# Mutating a minibinder against isopentenyl-diphosphate Delta-isomerase

The target was isopentenyl-diphosphate Delta-isomerase from Bacillota.

Target sequence: MEIWDILDKQGNKTHRTIVRGEELKDGEYHLVVHIWIMNSKGEFLIQRRADTLKLMPGMWAATGGSALAGEDSKTAALREVKEELGIDINSDSIHKIWRVTRKHNLADVWFVKDDVNIEDLELLEEEVSHAKWVTKEELKSMVTKGEFHNYGAEYFRKLYEYALDTY

Starting binder: MKYEDASPERKKEIDELVEVVSKKLKEHGIDPEKYIESLRRVLAAQNKTYSDSEKEADAKDLVQLLNEYQ

Modelled complex:
């Protein structure tokens, strides 16, 4: 049973909680984190949903998930990377680059440069079947083909701008 | 199997479910055009037959997942 803090539109805690699977009301939000890991070649680490999952099996996406009740955004981001990929990212190297507002969630987008070795990953097999490095061009192609989760054109534009480092 | 390789009858079944999900996504403020190709790919790969009641239930669950995942 997963429990989430209910937030207002500004991301302030309302001091109420909700169980995952229950409906949030209009004006209620929970916190989601997305974590983009880029290597020194400018490639992004992406992960594939396990084929055993009920919804969207085999879909590729960035690492991510919901913050648990009591977690701040950074804690949730580091926990999701550890849970799904089995690696420890230095907390001083991960940066929140913006927040996206959706109808019932606030998504914090985290970015880290790390030359993670694929052989060092310990995937949570119940949730993640594969992980791989992809170039920006490969990522764009996968989105177009419906293989990668479409976070939206503005989202990807901002991601790619940030990844360019100095523009 | 890929959507393109499905029989005309199977393509029709998949398209009908995509339409149901798309309507639900719109009702929840989610742009369905972002997900049409992903839905076709996933539904074709599952090679699963749905009753009318199952189509509606699965569309509701998918909307919930997409709301959480966004």
């Amino acid at each position: 049973m997963e429990i989430w803090d209910i937030l207002d539109k500004q991301g302030n805690k309302t001091h109420r909680t909700i169980v995952r699977g229950e409906e949030l009301k209009d004006g209620e939000y929970h916190l989601v984190v997305h974590i983009w890991i880029m290597n020194s070649k400018g490639e992004f680490l992406i992960q594939r949903r396990a084929d055993t999952l009920k919804l969207m099996p085999g879909m590729w996406a960035a690492t991510g998930g919901s913050a648990l009740a009591g977690e701040d955004s950074k804690t949730a981001a580091l926990r999701e990377v550890k849970e799904e990929l089995g690696i420890d990212i230095n907390s001083d190297s991960i940066h929140k680059i913006w927040r996206v507002t959706r109808k019932h969630n606030l998504a914090d987008v985290w970015f880290v440069k790390d030359d993670v070795n694929i052989e060092d990953l310990e995937l949570l097999e119940e949730e993640v079947s594969h992980a791989k490095w992809v170039t920006k061009e490969e990522l764009k192609s996968m989105v177009t083909k419906g293989e990668f989760h479409n976070y939206g054109a503005e989202y990807f534009r901002k991601l790619y701008e940030y990844a360019l480092d100095t523009y | 199997m890929k959507y393109e390789d499905a029989s005309p009858e199977r393509k029709k079944e998949i398209d009908e479910l995509v339409e149901v999900v798309s309507k639900k996504l719109k009702e929840h403020g989610i742009d369905p055009e972002k997900y049409i190709e992903s839905l076709r790919r996933v539904l074709a790969a599952q090679n699963k037959t749905y009753s009318d009641s199952e189509k509606e239930a699965d569309a509701k669950d998918l909307v919930q997942l997409l709301n959480e995942y966004q």

Every structure and binding outcome here was predicted, not measured.

## Mutant 1: R41E

Arg41, in the binder's second helix, rested against the target's Glu147. Swapping it for glutamate raised a flag for possible affinity loss in the predictions.

The mutant could not be placed reliably on the target. A shorter, acidic side chain may have lost the packing and repelled Glu147. The starting design remained the baseline.

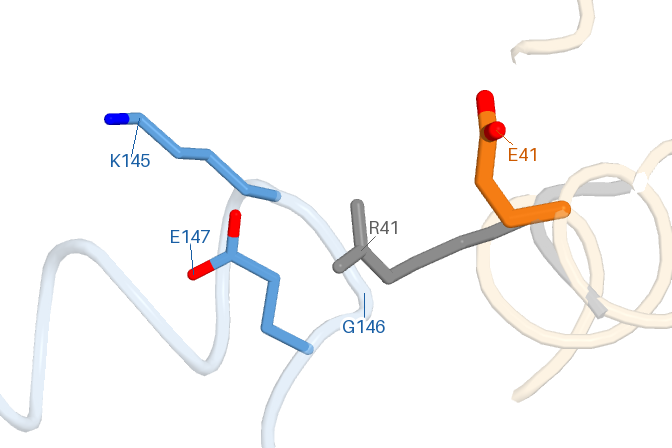
R41E laid onto the starting pose, with the old side chain gray, the new one orange, and target Lys145, Gly146 and Glu147 blue. The close-ups each come from a single predicted structure, whose polar contacts are dashed; some don't hold up in repeat predictions, and the text doesn't count them.

## Mutant 2: E37D/Q64I

The binder's Glu37, in helix 2, grazed target Thr144, Lys145 and Gly146, while its Gln64, in helix 3, lay against target Gly21. With both mutated, predicted affinity was maintained.

Asp37 stayed peripheral, and Ile64 added packing against target Arg20. Contacts also shifted around binder Tyr35 and Glu68, with no apparent net benefit. Neither mutation was kept.

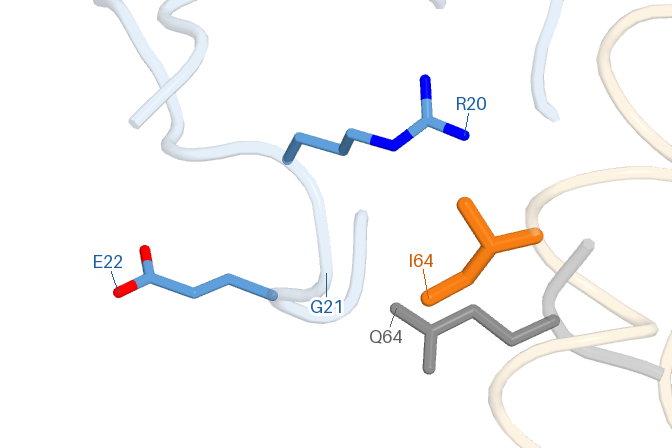
Q64I beside target Arg20, Gly21 and Glu22.

## Mutant 3: K34T/Y35N

In binder helix 2, Lys34 leaned on target Asn150, close to the target's positively charged Arg102, and Tyr35 met target His149. Should both be replaced this way, the prediction ran, recognition would deteriorate.

No dependable pose emerged. The smaller side chains may have given up useful packing, but their effects could not be separated. The baseline stood.

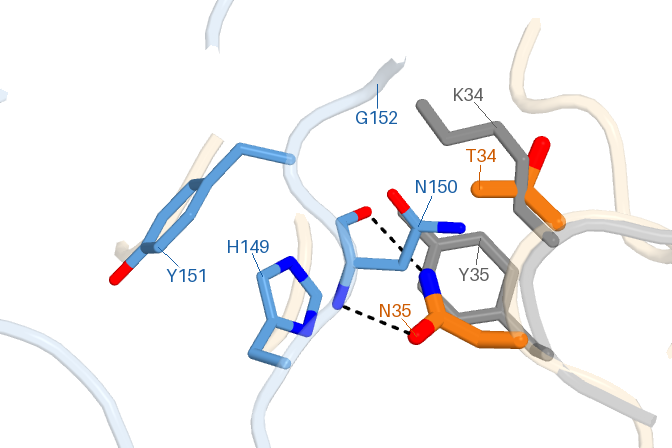
K34T/Y35N with target His149, Asn150, Tyr151 and Gly152.

## Mutant 4: D58Y

Asp58, in binder helix 3, only brushed the target's Lys54. With tyrosine there, the mutant outperformed the baseline in predicted binding by a wide margin.

Tyr58 settled against target Leu55. Its ring probably covered a hydrophobic side chain that a short, charged aspartate could do little with. D58Y entered the baseline.

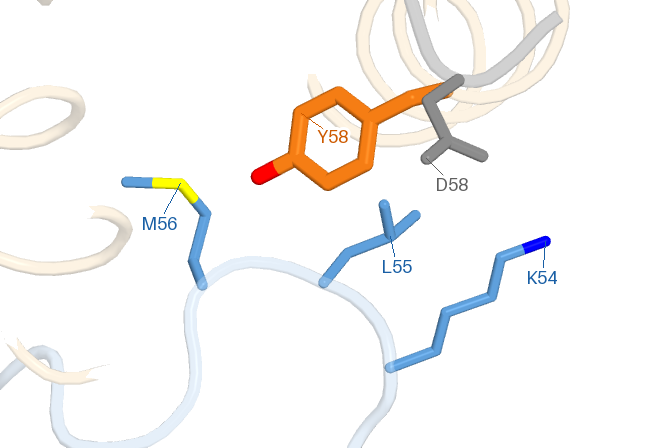
D58Y next to target Lys54, Leu55 and Met56.

## Mutant 5: N67H

Asn67, late in binder helix 3, hydrogen-bonded through its backbone to target Asn105. For the N67H mutant, modelled binding persisted essentially unchanged.

His67 made the same bond, which likely explained the tolerance, since a main-chain contact need not depend on the side chain. Asn67 was retained.

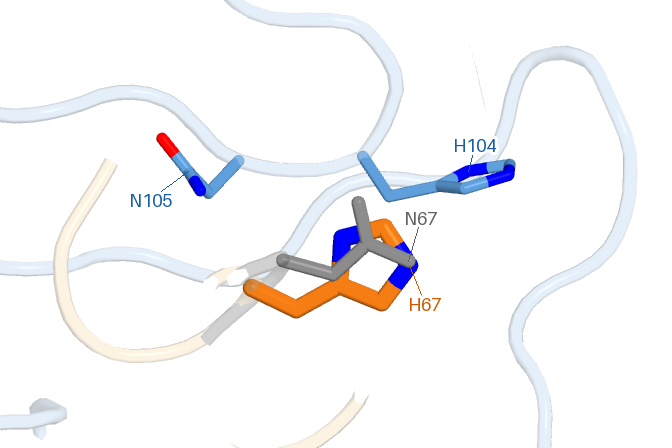
N67H near target His104 and Asn105.

## Mutant 6: R41E/N67Q

This pair altered binder Arg41, which lay on target Glu147, and binder Asn67, with its backbone bond to target Asn105. The prediction flagged a large affinity loss.

Gln67 preserved that bond, but Glu41 found no lasting partner. Binder Lys34 and Ser38 also lost contacts, although His28 and Gln64 gained some. Given its earlier result alone, R41E was the likelier cause. Both mutations were dropped.

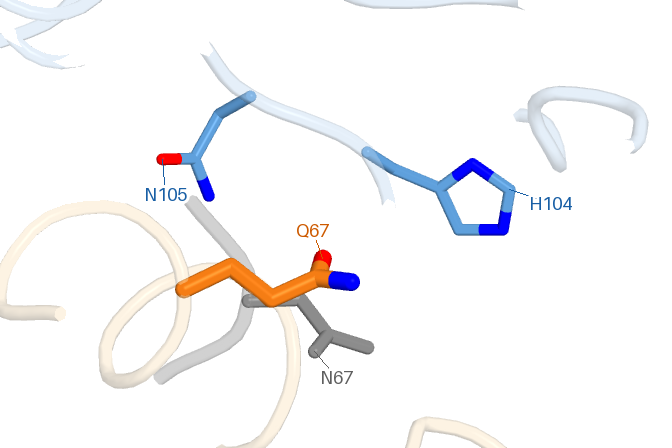
N67Q alongside target His104 and Asn105.

## Mutant 7: N67Y

Tyrosine replaced binder Asn67, whose contact was the backbone bond to target Asn105. Computed affinity held about level.

Tyr67 kept the bond and added packing against target Lys103 and His104, while binder Tyr69 lost its backbone bond to target His34. These changes may have offset each other, or simply mattered little. The baseline did not change.

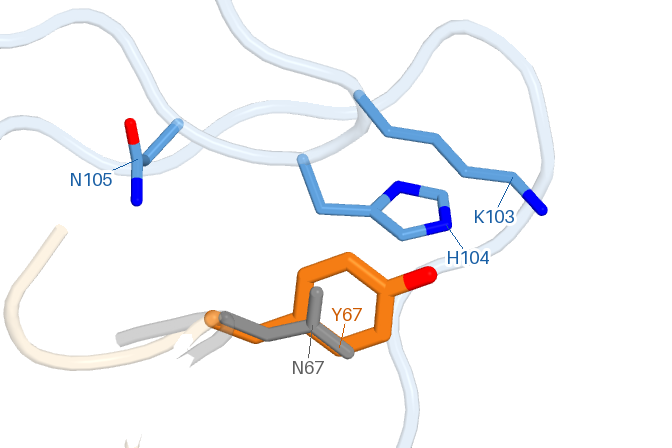
N67Y with target Lys103, His104 and Asn105.

## Mutant 8: V42Y

Val42, in binder helix 2, nestled against target Met56 and Pro57. Should it become tyrosine, recognition was expected to deteriorate sharply.

Tyr42 kept those partners and reached target Gly58 and Met59, hydrogen-bonding to their backbones. However, binder Ser38 lost its packing with target Met59, and binder Gln64 with target Gly21. The bulky ring may have disturbed a close fit despite its extra contacts. Valine stayed.

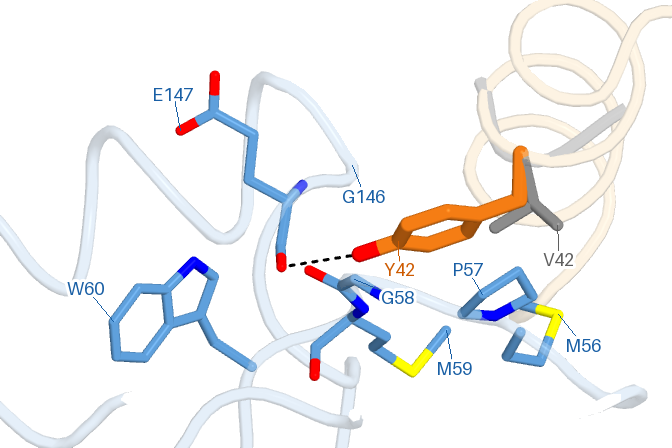
V42Y among target Met56 through Trp60, Gly146 and Glu147.

## Mutant 9: K34L

Binder Lys34 touched target Asn150 while holding its positive charge near target Arg102. The leucine mutant outperformed the baseline in predicted binding.

Leu34 still met Asn150, and binder Glu68 gained a backbone bond to target Ser66. Leucine plausibly preserved the packing of lysine's hydrocarbon stem while removing the repulsion. K34L joined D58Y in the baseline.

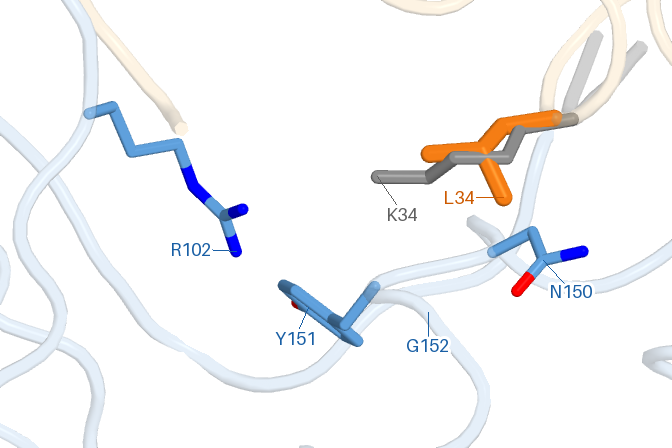
K34L beside target Arg102, Asn150, Tyr151 and Gly152.

## Mutant 10: R41K

This mutation kept the positive charge of binder Arg41, the partner of target Glu147. For the R41K mutant, predicted binding deteriorated greatly.

Lys41 only skimmed target Lys145, Gly146 and Glu147. Among other shifts, binder Leu39 came away from target Met56. Charge alone was apparently insufficient, and arginine's broad, flat guanidinium group may have supplied packing that lysine could not. Arg41 was kept.

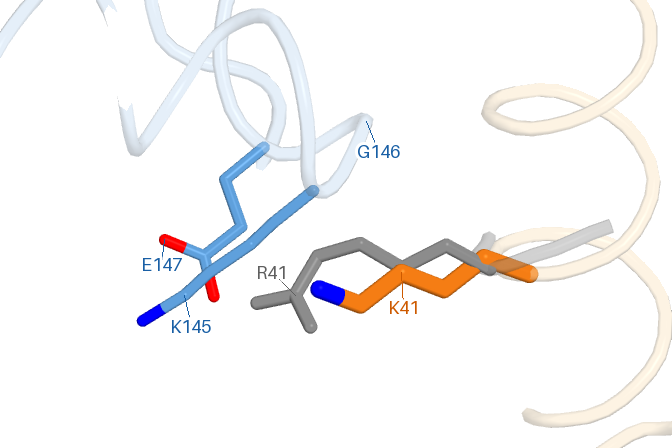
R41K near target Lys145, Gly146 and Glu147.

## Mutant 11: Y69Q/Q70G

Tyr69, ending binder helix 3, touched target Ala61 and hydrogen-bonded to the backbone of target Ala62, while its own backbone bonded to target His34. The binder's terminal Gln70 lay against target Arg102 and made a backbone bond to target Asn105. Mutating both was flagged as a predicted affinity gain.

Gln69 retained the His34 bond and engaged target His149 through packing and a hydrogen bond. Gly70 made a backbone bond to Arg102, while binder Ser38 lost its bond to target Gly146. A slimmer, more flexible tail may have fitted better, though neither mutation was tested alone. Both were carried forward.

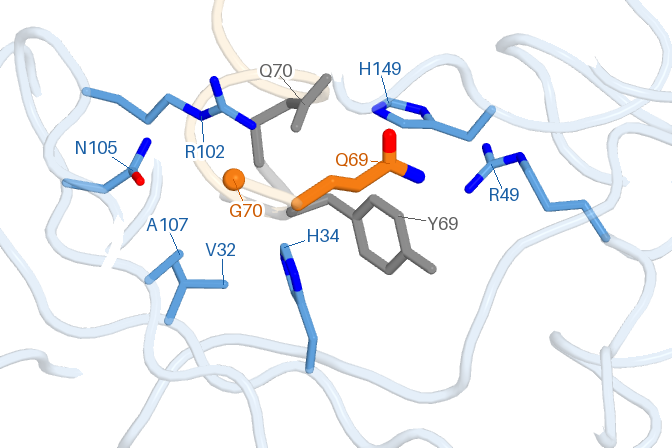
Y69Q/Q70G amid target residues including His34, Arg102, Asn105 and His149.

## Mutant 12: N67Y/E68Y

In binder helix 3, Asn67 bonded to target Asn105, and Glu68 lay against target Trp4 and Arg20, forming a salt bridge with the latter. With tyrosine at both positions, computed affinity worsened.

Tyr68 kept the packing but lost the salt bridge. Tyr67 touched target His104, and its backbone bond moved to target His30. Since N67Y alone had been tolerated on an earlier baseline, the missing charge pair was the likelier explanation. Neither mutation was adopted.

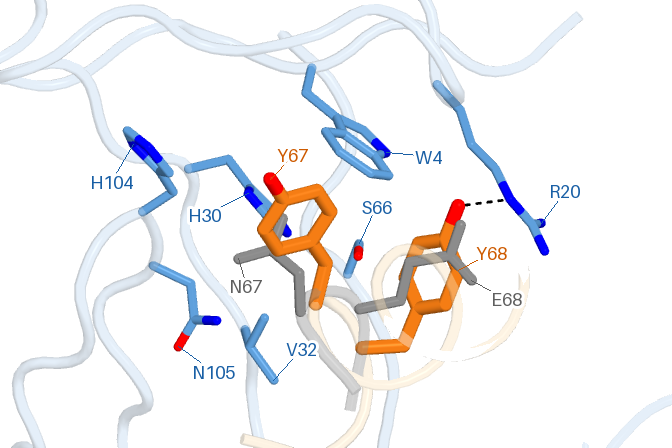
N67Y/E68Y with target residues including Trp4, Arg20, His30, His104 and Asn105.

## Mutant 13: L65M

Leu65, in binder helix 3, sat against target Arg49 and Leu55. Should methionine take its place, recognition was predicted to continue much as before.

Met65 kept Leu55 and traded Arg49 for target Met56. One hydrophobic side chain seemed to serve about as well as the other, and leucine remained.

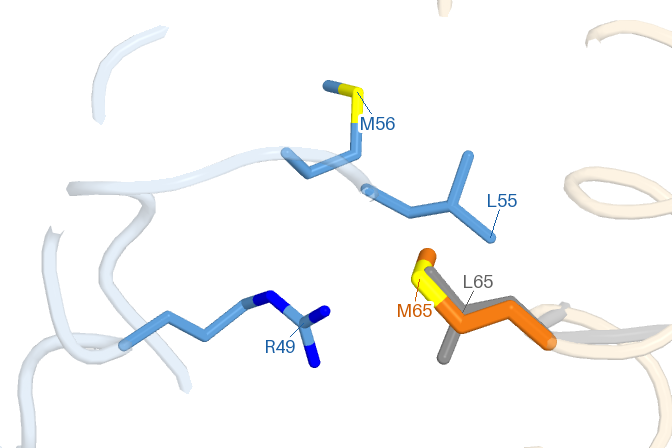
L65M next to target Arg49, Leu55 and Met56.

## Mutant 14: R41Y/L65Y

Tyrosines replaced binder Arg41, which met target Glu147, and binder Leu65, which met target Arg49 and Leu55. In predicted binding, the pair roughly matched the baseline.

Tyr41 covered target Gly146 and Glu147 and hydrogen-bonded to the backbone of target Gly58. Tyr65 added target Met56 to its partners. Elsewhere in the binder, Ser38 regained a hydrogen bond and Gln69 lost one. A flat ring may have stood in for arginine's flat tip, although one mutation could have masked the other. The baseline was unchanged.

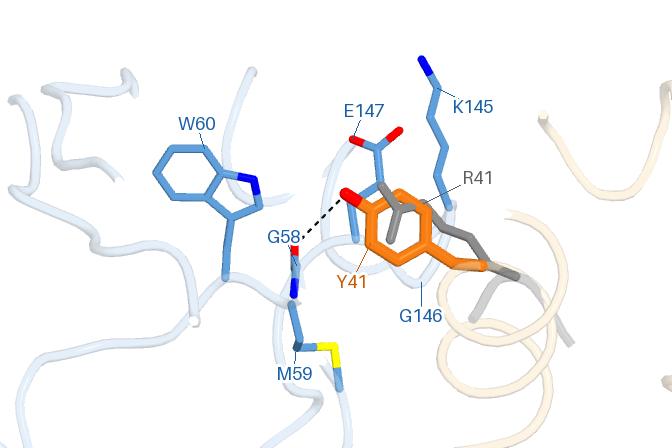
R41Y with target Gly58 through Trp60 and Lys145 through Glu147.

## Mutant 15: L34T

Binder Leu34 rested on target Asn150. For the threonine mutant, modelled binding deteriorated.

Thr34 still touched Asn150, and binder Ser38 regained its bond to target Gly146, so the contacts did not explain the loss. As threonine is also uncharged, leucine's larger nonpolar surface may have mattered beyond relieving repulsion. Leu34 stayed.

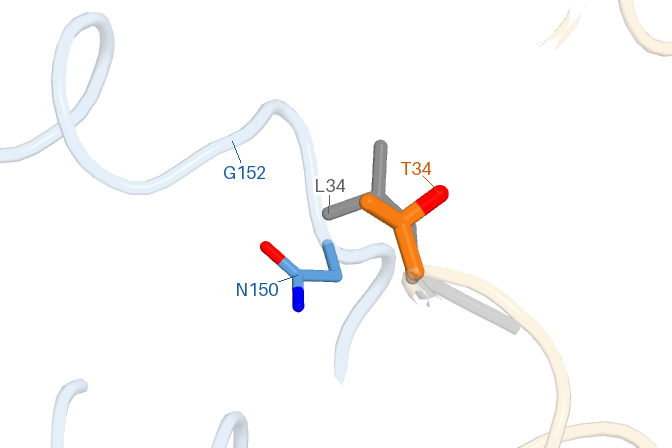
L34T beside target Asn150 and Gly152.

## Mutant 16: E37R

Binder Glu37 made only glancing contact with target Thr144 and Gly146. The prediction flagged arginine here as making little difference to affinity.

Arg37 lay along target Thr144, Lys145 and Gly146 and bonded to the Thr144 backbone, while binder Ser38 bonded to Gly146 again. Ordering a long, flexible side chain may have cost as much as these contacts offered. E37R was left out.

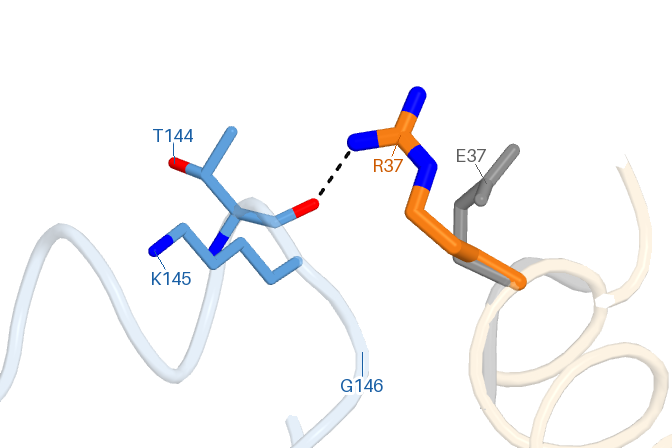
E37R alongside target Thr144, Lys145 and Gly146.

## What this target wants from a binder

The best design carried K34L/D58Y/Y69Q/Q70G. It had a confidently modelled interface and far better predicted binding than the start.

Its sequence: MKYEDASPERKKEIDELVEVVSKKLKEHGIDPELYIESLRRVLAAQNKTYSDSEKEAYAKDLVQLLNEQG

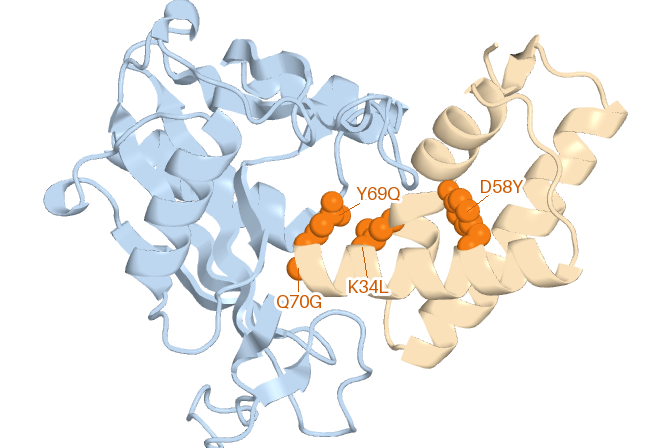
The whole final complex, with the target pale blue, the binder pale orange and the side chains that differ from the start as orange spheres.

The predictions favored hydrophobic coverage of the target's Leu55, Met56, Pro57 and Met59, supplied mainly by binder Leu39, Val42, Tyr58, Leu62 and Leu65. Tyrosine at 58 gave the largest predicted gain, whereas position 42 preferred compact valine. Along helix 2, they also favored leucine at 34 and a broad, flat side chain at 41, with arginine the best supported.

Near the binder's C-terminus, the predictions favored an acidic Glu68 facing target Arg20, followed by the Gln69 and Gly70 pair. Binder positions 37, 64, 65 and 67 tolerated changes, but extra contacts there brought no clear benefit. The choices to avoid, by these predictions, were a bulky ring at 42, glutamate or lysine at 41, lysine or threonine at 34, and probably the loss of the salt bridge at 68.